A binder for this site on an AAA+ ATPase domain-containing protein had to complement a chemically mixed surface, where hydrophobic side chains lay among hydroxyl groups, charged residues and exposed backbone. Covering nonpolar groups is generally favourable, but any polar group buried alongside them loses its water and needs a new partner. Every statement about binding below rests on a predicted score for the interface, and the structures were likewise computed rather than measured.

The target sequence was: MDERRIRELLTLSFIDRKENILFLGPPGIGKTHLAISIRMEAIAKGYKTYFITAHDLVNQLRRADQEGKLEKKLRVFVKPTVLIIDEMGYLKLDPNSAHYLFQVIARRYEHSPIILTSNKSFGEWGEIVGDSVLATAMLDRLLHHSIIFNLKGESYRLREKRLQQEKQKDQ

The starting design, a helical minibinder of 85 residues, was: MIEELFLKIAKSEGFSEEQRKKLLKGFRELKKMVEAGEFDFEFDTESENFASAAFLAGRLMIREGLTPEEVKERFKQYAELFLGR

Folding the sequences together gives this model.
């Protein structure tokens, strides 16, 4: 992980470039803290932001659809300049409702950035959403204009543990 | 069977029959490279995840005009993300 690349995110240049930010890696390595830090900088600069978990986003859209208010609720997630979708993959999505997440991704595609955090590799997304074709379509749109931080080997906790093991090995 | 999934993905993403044939050729080339050990990872070339990663890299040949070598490099990057590396 490049500290310079993370500091560049705080310039918010990804907003003008309409680039998505993906933070991937195991639990507890600071993905959500990074996403929140970027959100706070965006708020300070006057950008509209919204923060929600993937599971809650899907559930809110499903409930709104049942009430005939889907389009109104979609605007909550489509209108913000920056949408933070946290914890993708912590909970398996209902396969009959996963398309709501895709609808938000598709409507924001090439218009407004998404910051997404996930503790799951892309290989696990088919199981999370219950459909490998849908998972690939989501990834296609998320990745096309994106900056990806894969923190699996560079997490603070994992890096410390690896460095301790390397010190023991050298001894 | 995995080629059928790859073509299903490409069709669902709106690629024409002619474009899907070009994509399938690229898919088969990536499959041969993985099986020949040209990458520093192992990837089950009969898996749904391989079809997805190969599609995500291969579509850029059409959408972005990437060369086969650029597609190969992009596939390496995506494959590592799919494998959790």

In the starting model, helix 3 of the binder lay along the target helix bearing S132, T136, L139 and D140. Binder helix 1 flanked it, reaching target V133 and R141, while helix 4 met target F122, G123 and the strand residues I148 and N150. Each step made one replacement in the best design so far. Throughout, residues numbered above 85 belong to the target.

The first step, N49L in helix 3, greatly reduced predicted binding. The asparagine had rested against target G123 and formed a hydrogen bond with its backbone. Leucine kept the contact but could not form the bond, and binder I9 and S52 lost their packing against V133 and T136, respectively. A nonpolar side chain probably left the exposed backbone without a partner.

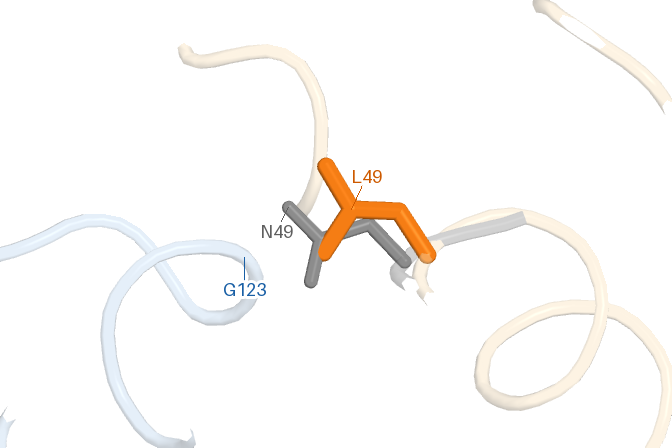
N49L is shown beside target G123, with the old side chain in gray, the new one in orange and the target in blue. Dashes in these pictures mark polar contacts in a single prediction; a bond that most other predictions lack is treated as absent in the text.

L56Q, further along helix 3, scored far below the starting design. The leucine had sat among target T136, L139 and D140, whereas the glutamine variant could not be placed reliably on the target. Its contacts were therefore unknown, although an amide would plausibly be costly to bury next to L139.

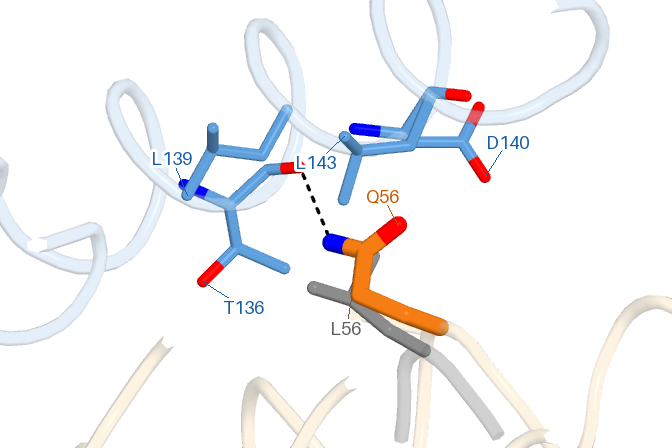
L56Q is shown with target T136, L139, D140 and L143.

With L81V in helix 4, the design was expected to be a much weaker binder. Leucine had touched target F122, I148 and N150, and its backbone had been hydrogen-bonded to that of F122. Valine retained only the packing with F122, and the neighbouring binder residue F82 lost its backbone bond to G123 and its contact with L139. The shorter side chain apparently failed to reach the strand and unsettled this end of the helix.

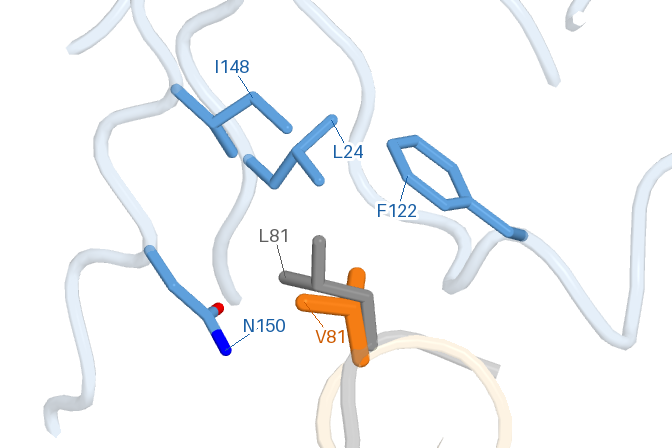
L81V is shown with target L24, F122, I148 and N150.

S52T in helix 3 was inferior by the score. Threonine, like serine, lay against target T136 and hydrogen-bonded to it, but binder L56 no longer touched that residue. The added methyl group may have crowded a close approach between the helices.

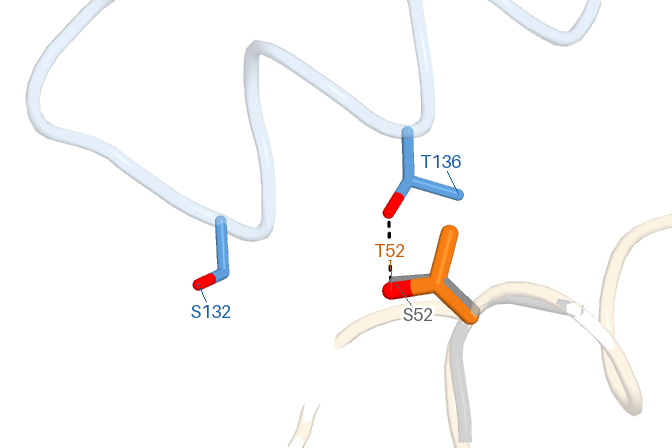
S52T is shown near target S132 and T136.

E64D, also in helix 3, improved predicted binding and was carried forward. Glutamate had formed a hydrogen bond with target H144; aspartate preserved it and also settled against the histidine, although binder E13 lost contact with A137. Being shorter by a methylene group, aspartate may have offered the same carboxylate with a closer fit and less flexibility to lose.

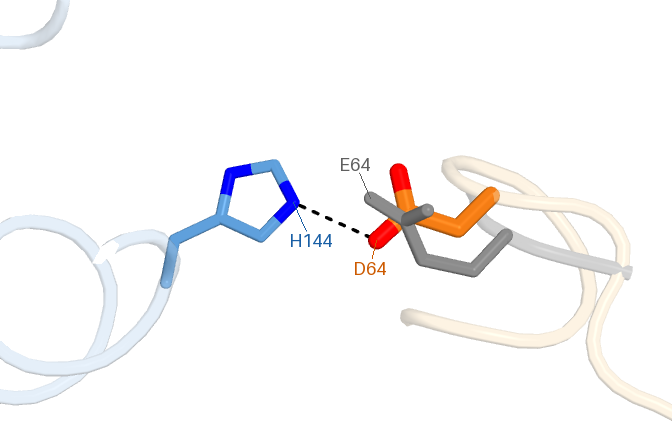
E64D is shown beside target H144.

Adding E48T in helix 3 made the design less likely to bind, by the model. The glutamate had been hydrogen-bonded to target S132, whereas threonine made no persistent contact with the target. Its hydroxyl presumably sat too near the binder's own backbone to span the gap.

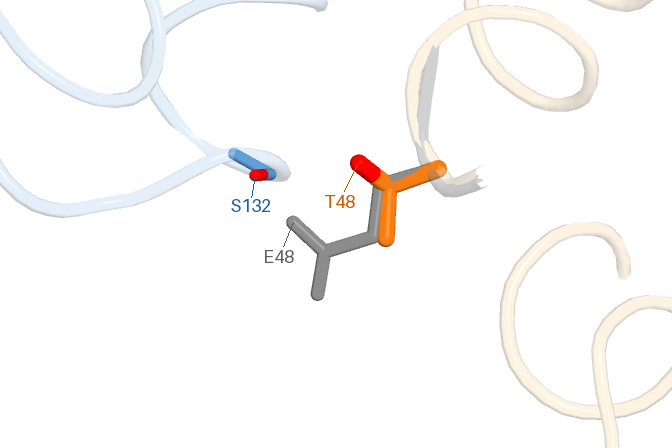
E48T is shown with target S132.

G58L in helix 3 scored above the best design so far and was retained alongside E64D. Neither glycine nor leucine was in sustained contact with the target, so the interface contacts did not explain the gain. Leucine favours helices much more than glycine does, and it may have steadied helix 3 or filled space within the binder.

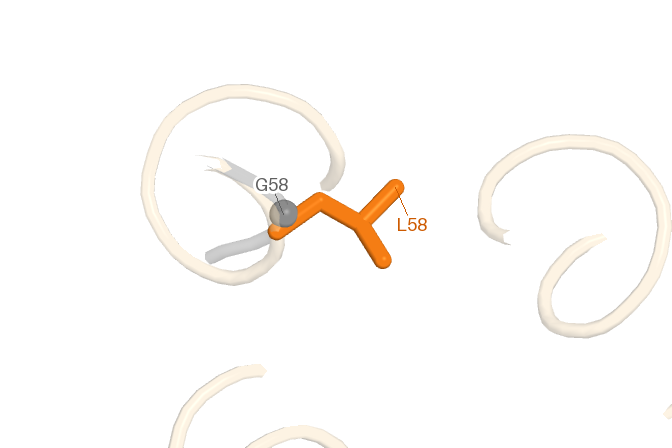
G58L is shown with no target residue near enough to be drawn.

Predicted binding fell sharply with F82S in helix 4. Phenylalanine had nestled against target F122, G123 and L139, and serine lost all of this packing. The backbone bond to G123 survived, and the residue's backbone also bonded to S121. Elsewhere, binder E13 regained contact with A137 and R59 bonded to the backbone of D140. These additions evidently did not compensate for uncovering a hydrophobic patch.

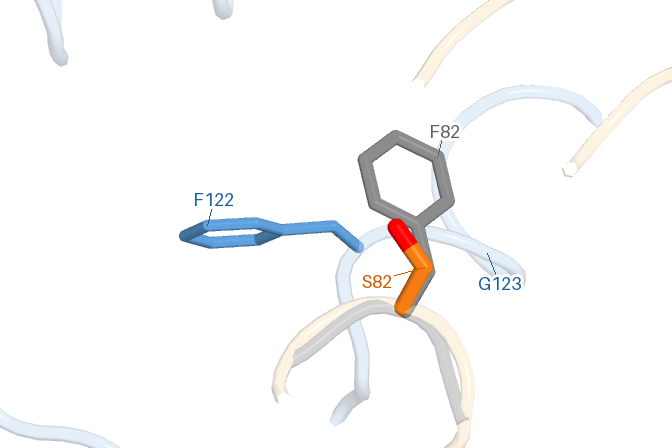
F82S is shown with target F122 and G123, the old binder being laid onto the new pose.

N49T gave a design expected to be a weaker binder. Threonine stayed against target G123 but lost the hydrogen bond to its backbone, while binder E13 again touched A137. Leucine had forfeited the same bond, which suggested that polarity alone was insufficient and that the reach and geometry of the asparagine amide mattered.

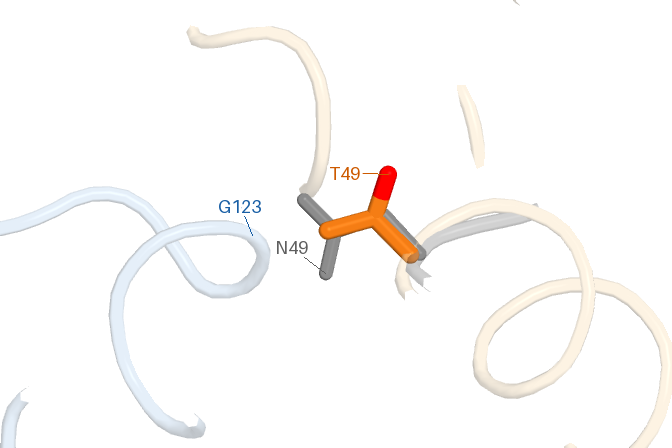
N49T is shown beside target G123.

S52H scored far below the best design so far. Serine had engaged only target T136, whereas histidine touched and hydrogen-bonded to both S132 and T136. Around it, however, binder K8 lost contact with V133, I9 lost contact with T136, and E48 lost its bond to S132. The ring probably acted as a wedge, gaining interactions at its neighbours' expense.

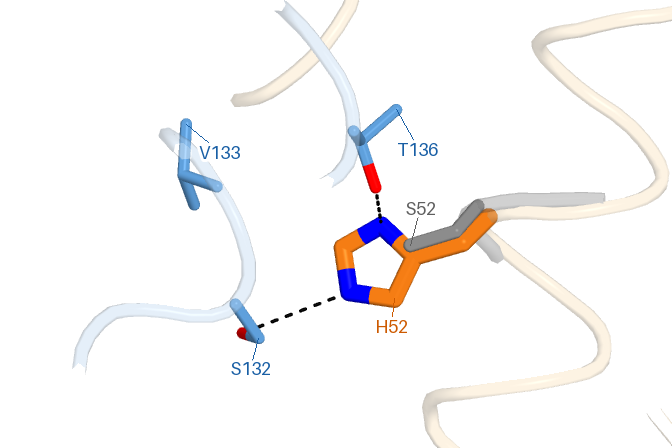
S52H is shown with target S132, V133 and T136.

L56I was superior by the score and joined E64D/G58L in the best design so far. Isoleucine met the same target residues as leucine, namely T136, L139 and D140, while binder F55 lost contact with T136 and L81 with N150. The contacts thus gave no clear reason for the improvement. Taken with the glutamine result, it suggested a hydrophobic position at which the shape of isoleucine fitted better.

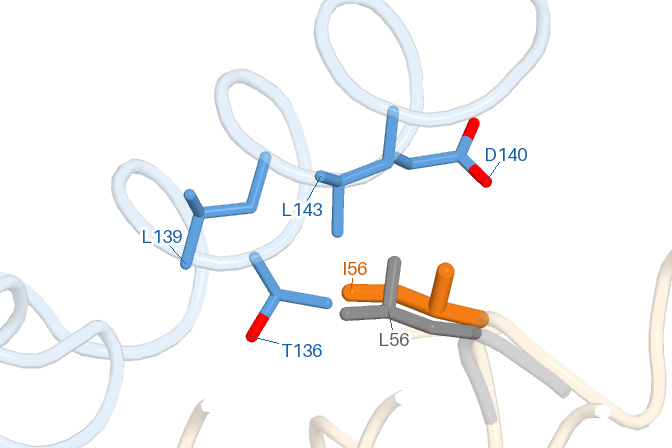
L56I is shown with target T136, L139, D140 and L143.

S52H was then made in this new background, where it greatly reduced predicted binding. Histidine kept the serine's bond and contact with target T136 and also pressed against S132. Binder K8 came away from V133, and I9 from both V133 and T136. Together with the milder penalty for threonine, this repeated loss of helix 1 contacts implied that position 52 had room only for a small residue.

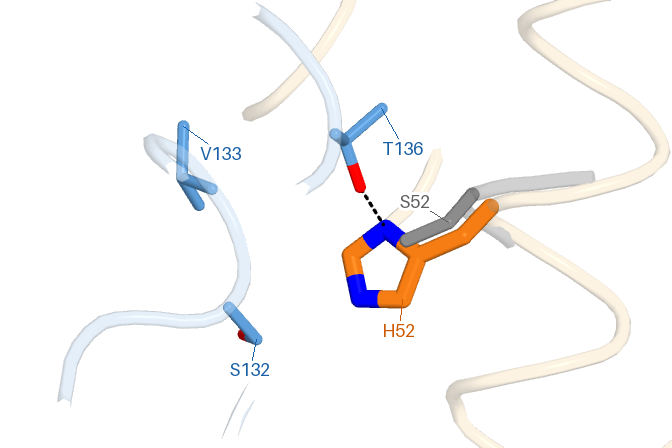
S52H in the E64D/G58L/L56I background is shown with target S132, V133 and T136.

L81I left the design less likely to bind, by the model. Isoleucine preserved the packing against target F122 and I148 but lost the backbone hydrogen bond to F122. Binder L60 gained a contact with H144, and E48 lost one with S132. Since valine had lost the same bond, branching next to the backbone may have disturbed the alignment that it required.

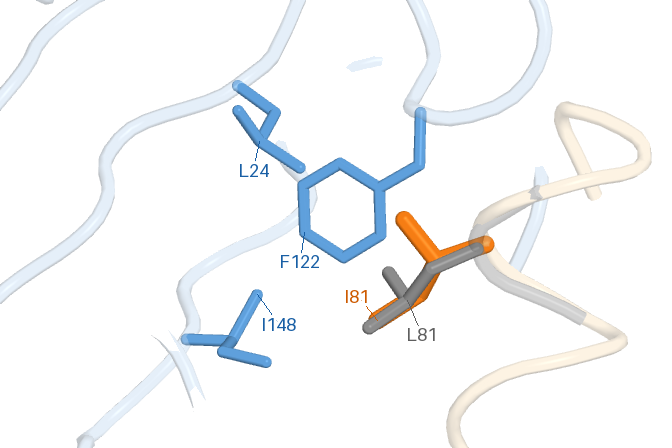
L81I is shown with target L24, F122 and I148, the old binder being laid onto the new pose.

K32A in helix 2 left predicted binding essentially unchanged and was not kept. Neither lysine nor alanine had a lasting contact with the target, as suited a position outside the interface. Binder L60 came to touch H144, without evident benefit.

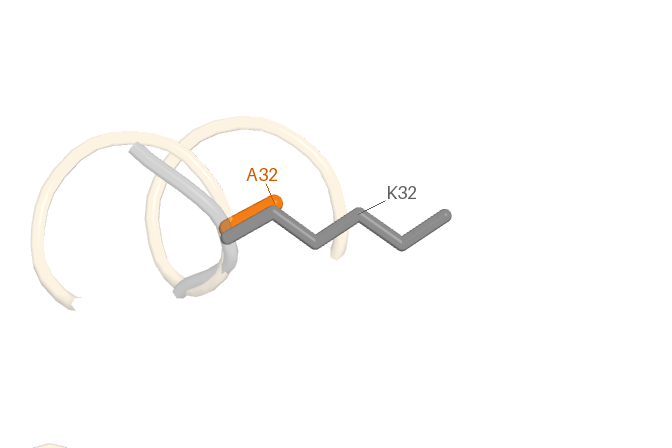
K32A is shown with no target residue near enough to be drawn.

L81P was far inferior by the score. Proline retained the backbone bond and packing with target F122 but did not reach I148. Contacts also shifted elsewhere: binder I56, R59 and L60 gained L143, Y109 and H144, respectively, while I9 lost V133, E48 lost S132 and R59 moved away from R141. Proline and valine, the most damaging replacements here, both lost I148, which pointed to the importance of that contact. Proline may additionally have strained the helix.

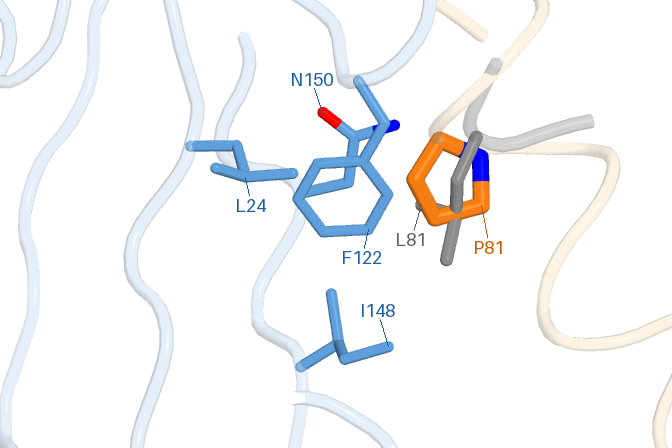
L81P is shown with target L24, F122, I148 and N150.

E13I in helix 1 scored below the best design so far. Glutamate had formed a salt bridge with target R141 while lying near the like charge of D140; isoleucine instead leaned on A137 and D140. Binder I56 lost its contact with D140, R59 bonded to the D140 backbone and drew away from R141, and L81 regained N150. The salt bridge seemed to be worth more than the new contacts and the relief of repulsion together.

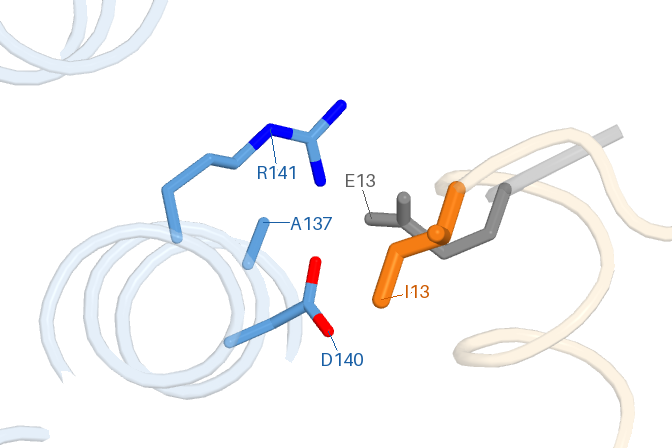
E13I is shown with target A137, D140 and R141.

F82L was expected to be a much weaker binder. Leucine still touched target F122 and G123 and kept the backbone bond to G123, but it no longer met L139. The backbone bonds from binder L81 to F122 and from R85 to N150 also disappeared, although L60 gained contact with H144. Serine had likewise lost L139, so the position probably needed the size and shape of the ring as well as its hydrophobicity.

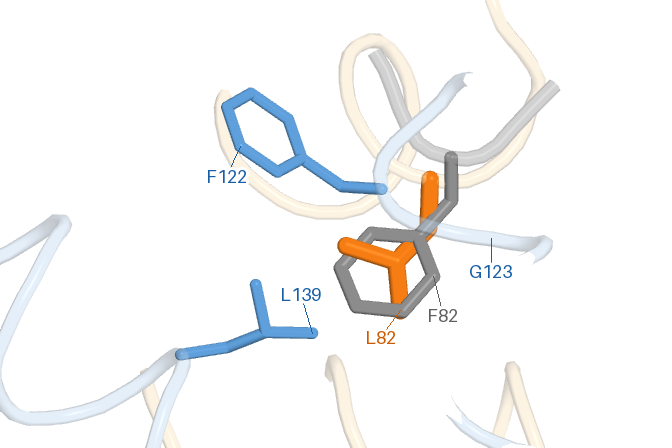
F82L is shown with target F122, G123 and L139.

I9K in helix 1 reduced predicted binding. Isoleucine had covered target V133 and T136. Lysine remained against T136 and formed hydrogen bonds with it and S132, but gave up V133; binder E48 also lost contact with S132, and E13 moved away from D140. Hydrogen bonds from a flexible side chain, competing with water, were probably a poor exchange for nonpolar contact with the valine.

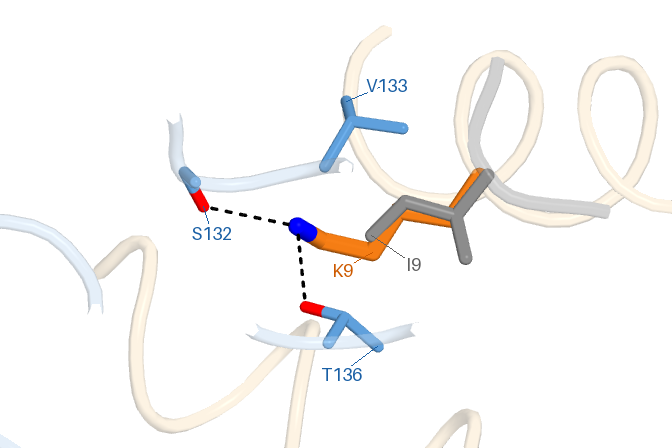
I9K is shown with target S132, V133 and T136.

The best design overall was L56I/G58L/E64D, which scored far above the start and had a confidently predicted interface. Its sequence was: MIEELFLKIAKSEGFSEEQRKKLLKGFRELKKMVEAGEFDFEFDTESENFASAAFIALRLMIRDGLTPEEVKERFKQYAELFLGR

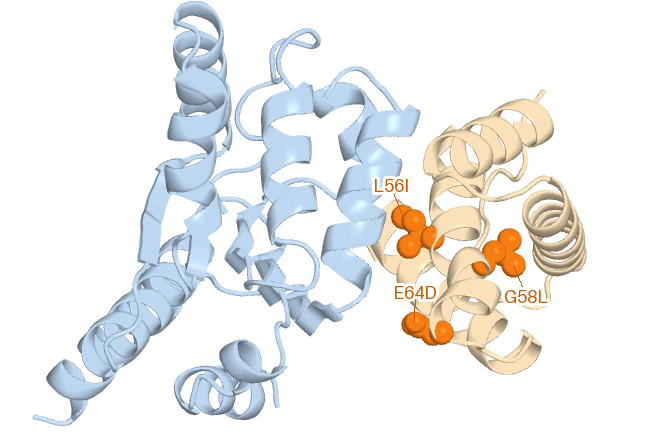
The final complex is shown with the target in pale blue, the binder in pale orange and the L56I/G58L/E64D side chains as orange spheres.

Taken together, the predictions favoured hydrophobic side chains of particular shapes: phenylalanine at binder position 82 to span target F122, G123 and L139, leucine at 81 to reach I148 while keeping the backbone bond to F122, isoleucine at 56 against T136, L139 and D140, and isoleucine at 9 over V133. Around these they favoured polar groups of suitable length, with asparagine at 49 for the G123 backbone, a small serine at 52 for T136, glutamate at 48 for S132, glutamate at 13 for R141 and aspartate at 64 for H144. Leucine was preferred to glycine at 58, possibly for the sake of the binder's own fold. The changes to avoid, by the model, were added bulk at 52, a smaller residue at 82, β-branched residues or proline at 81, polar replacements at the hydrophobic positions, and side chains that gave up the hydrogen bonds or salt bridge made from 48, 49 and 13.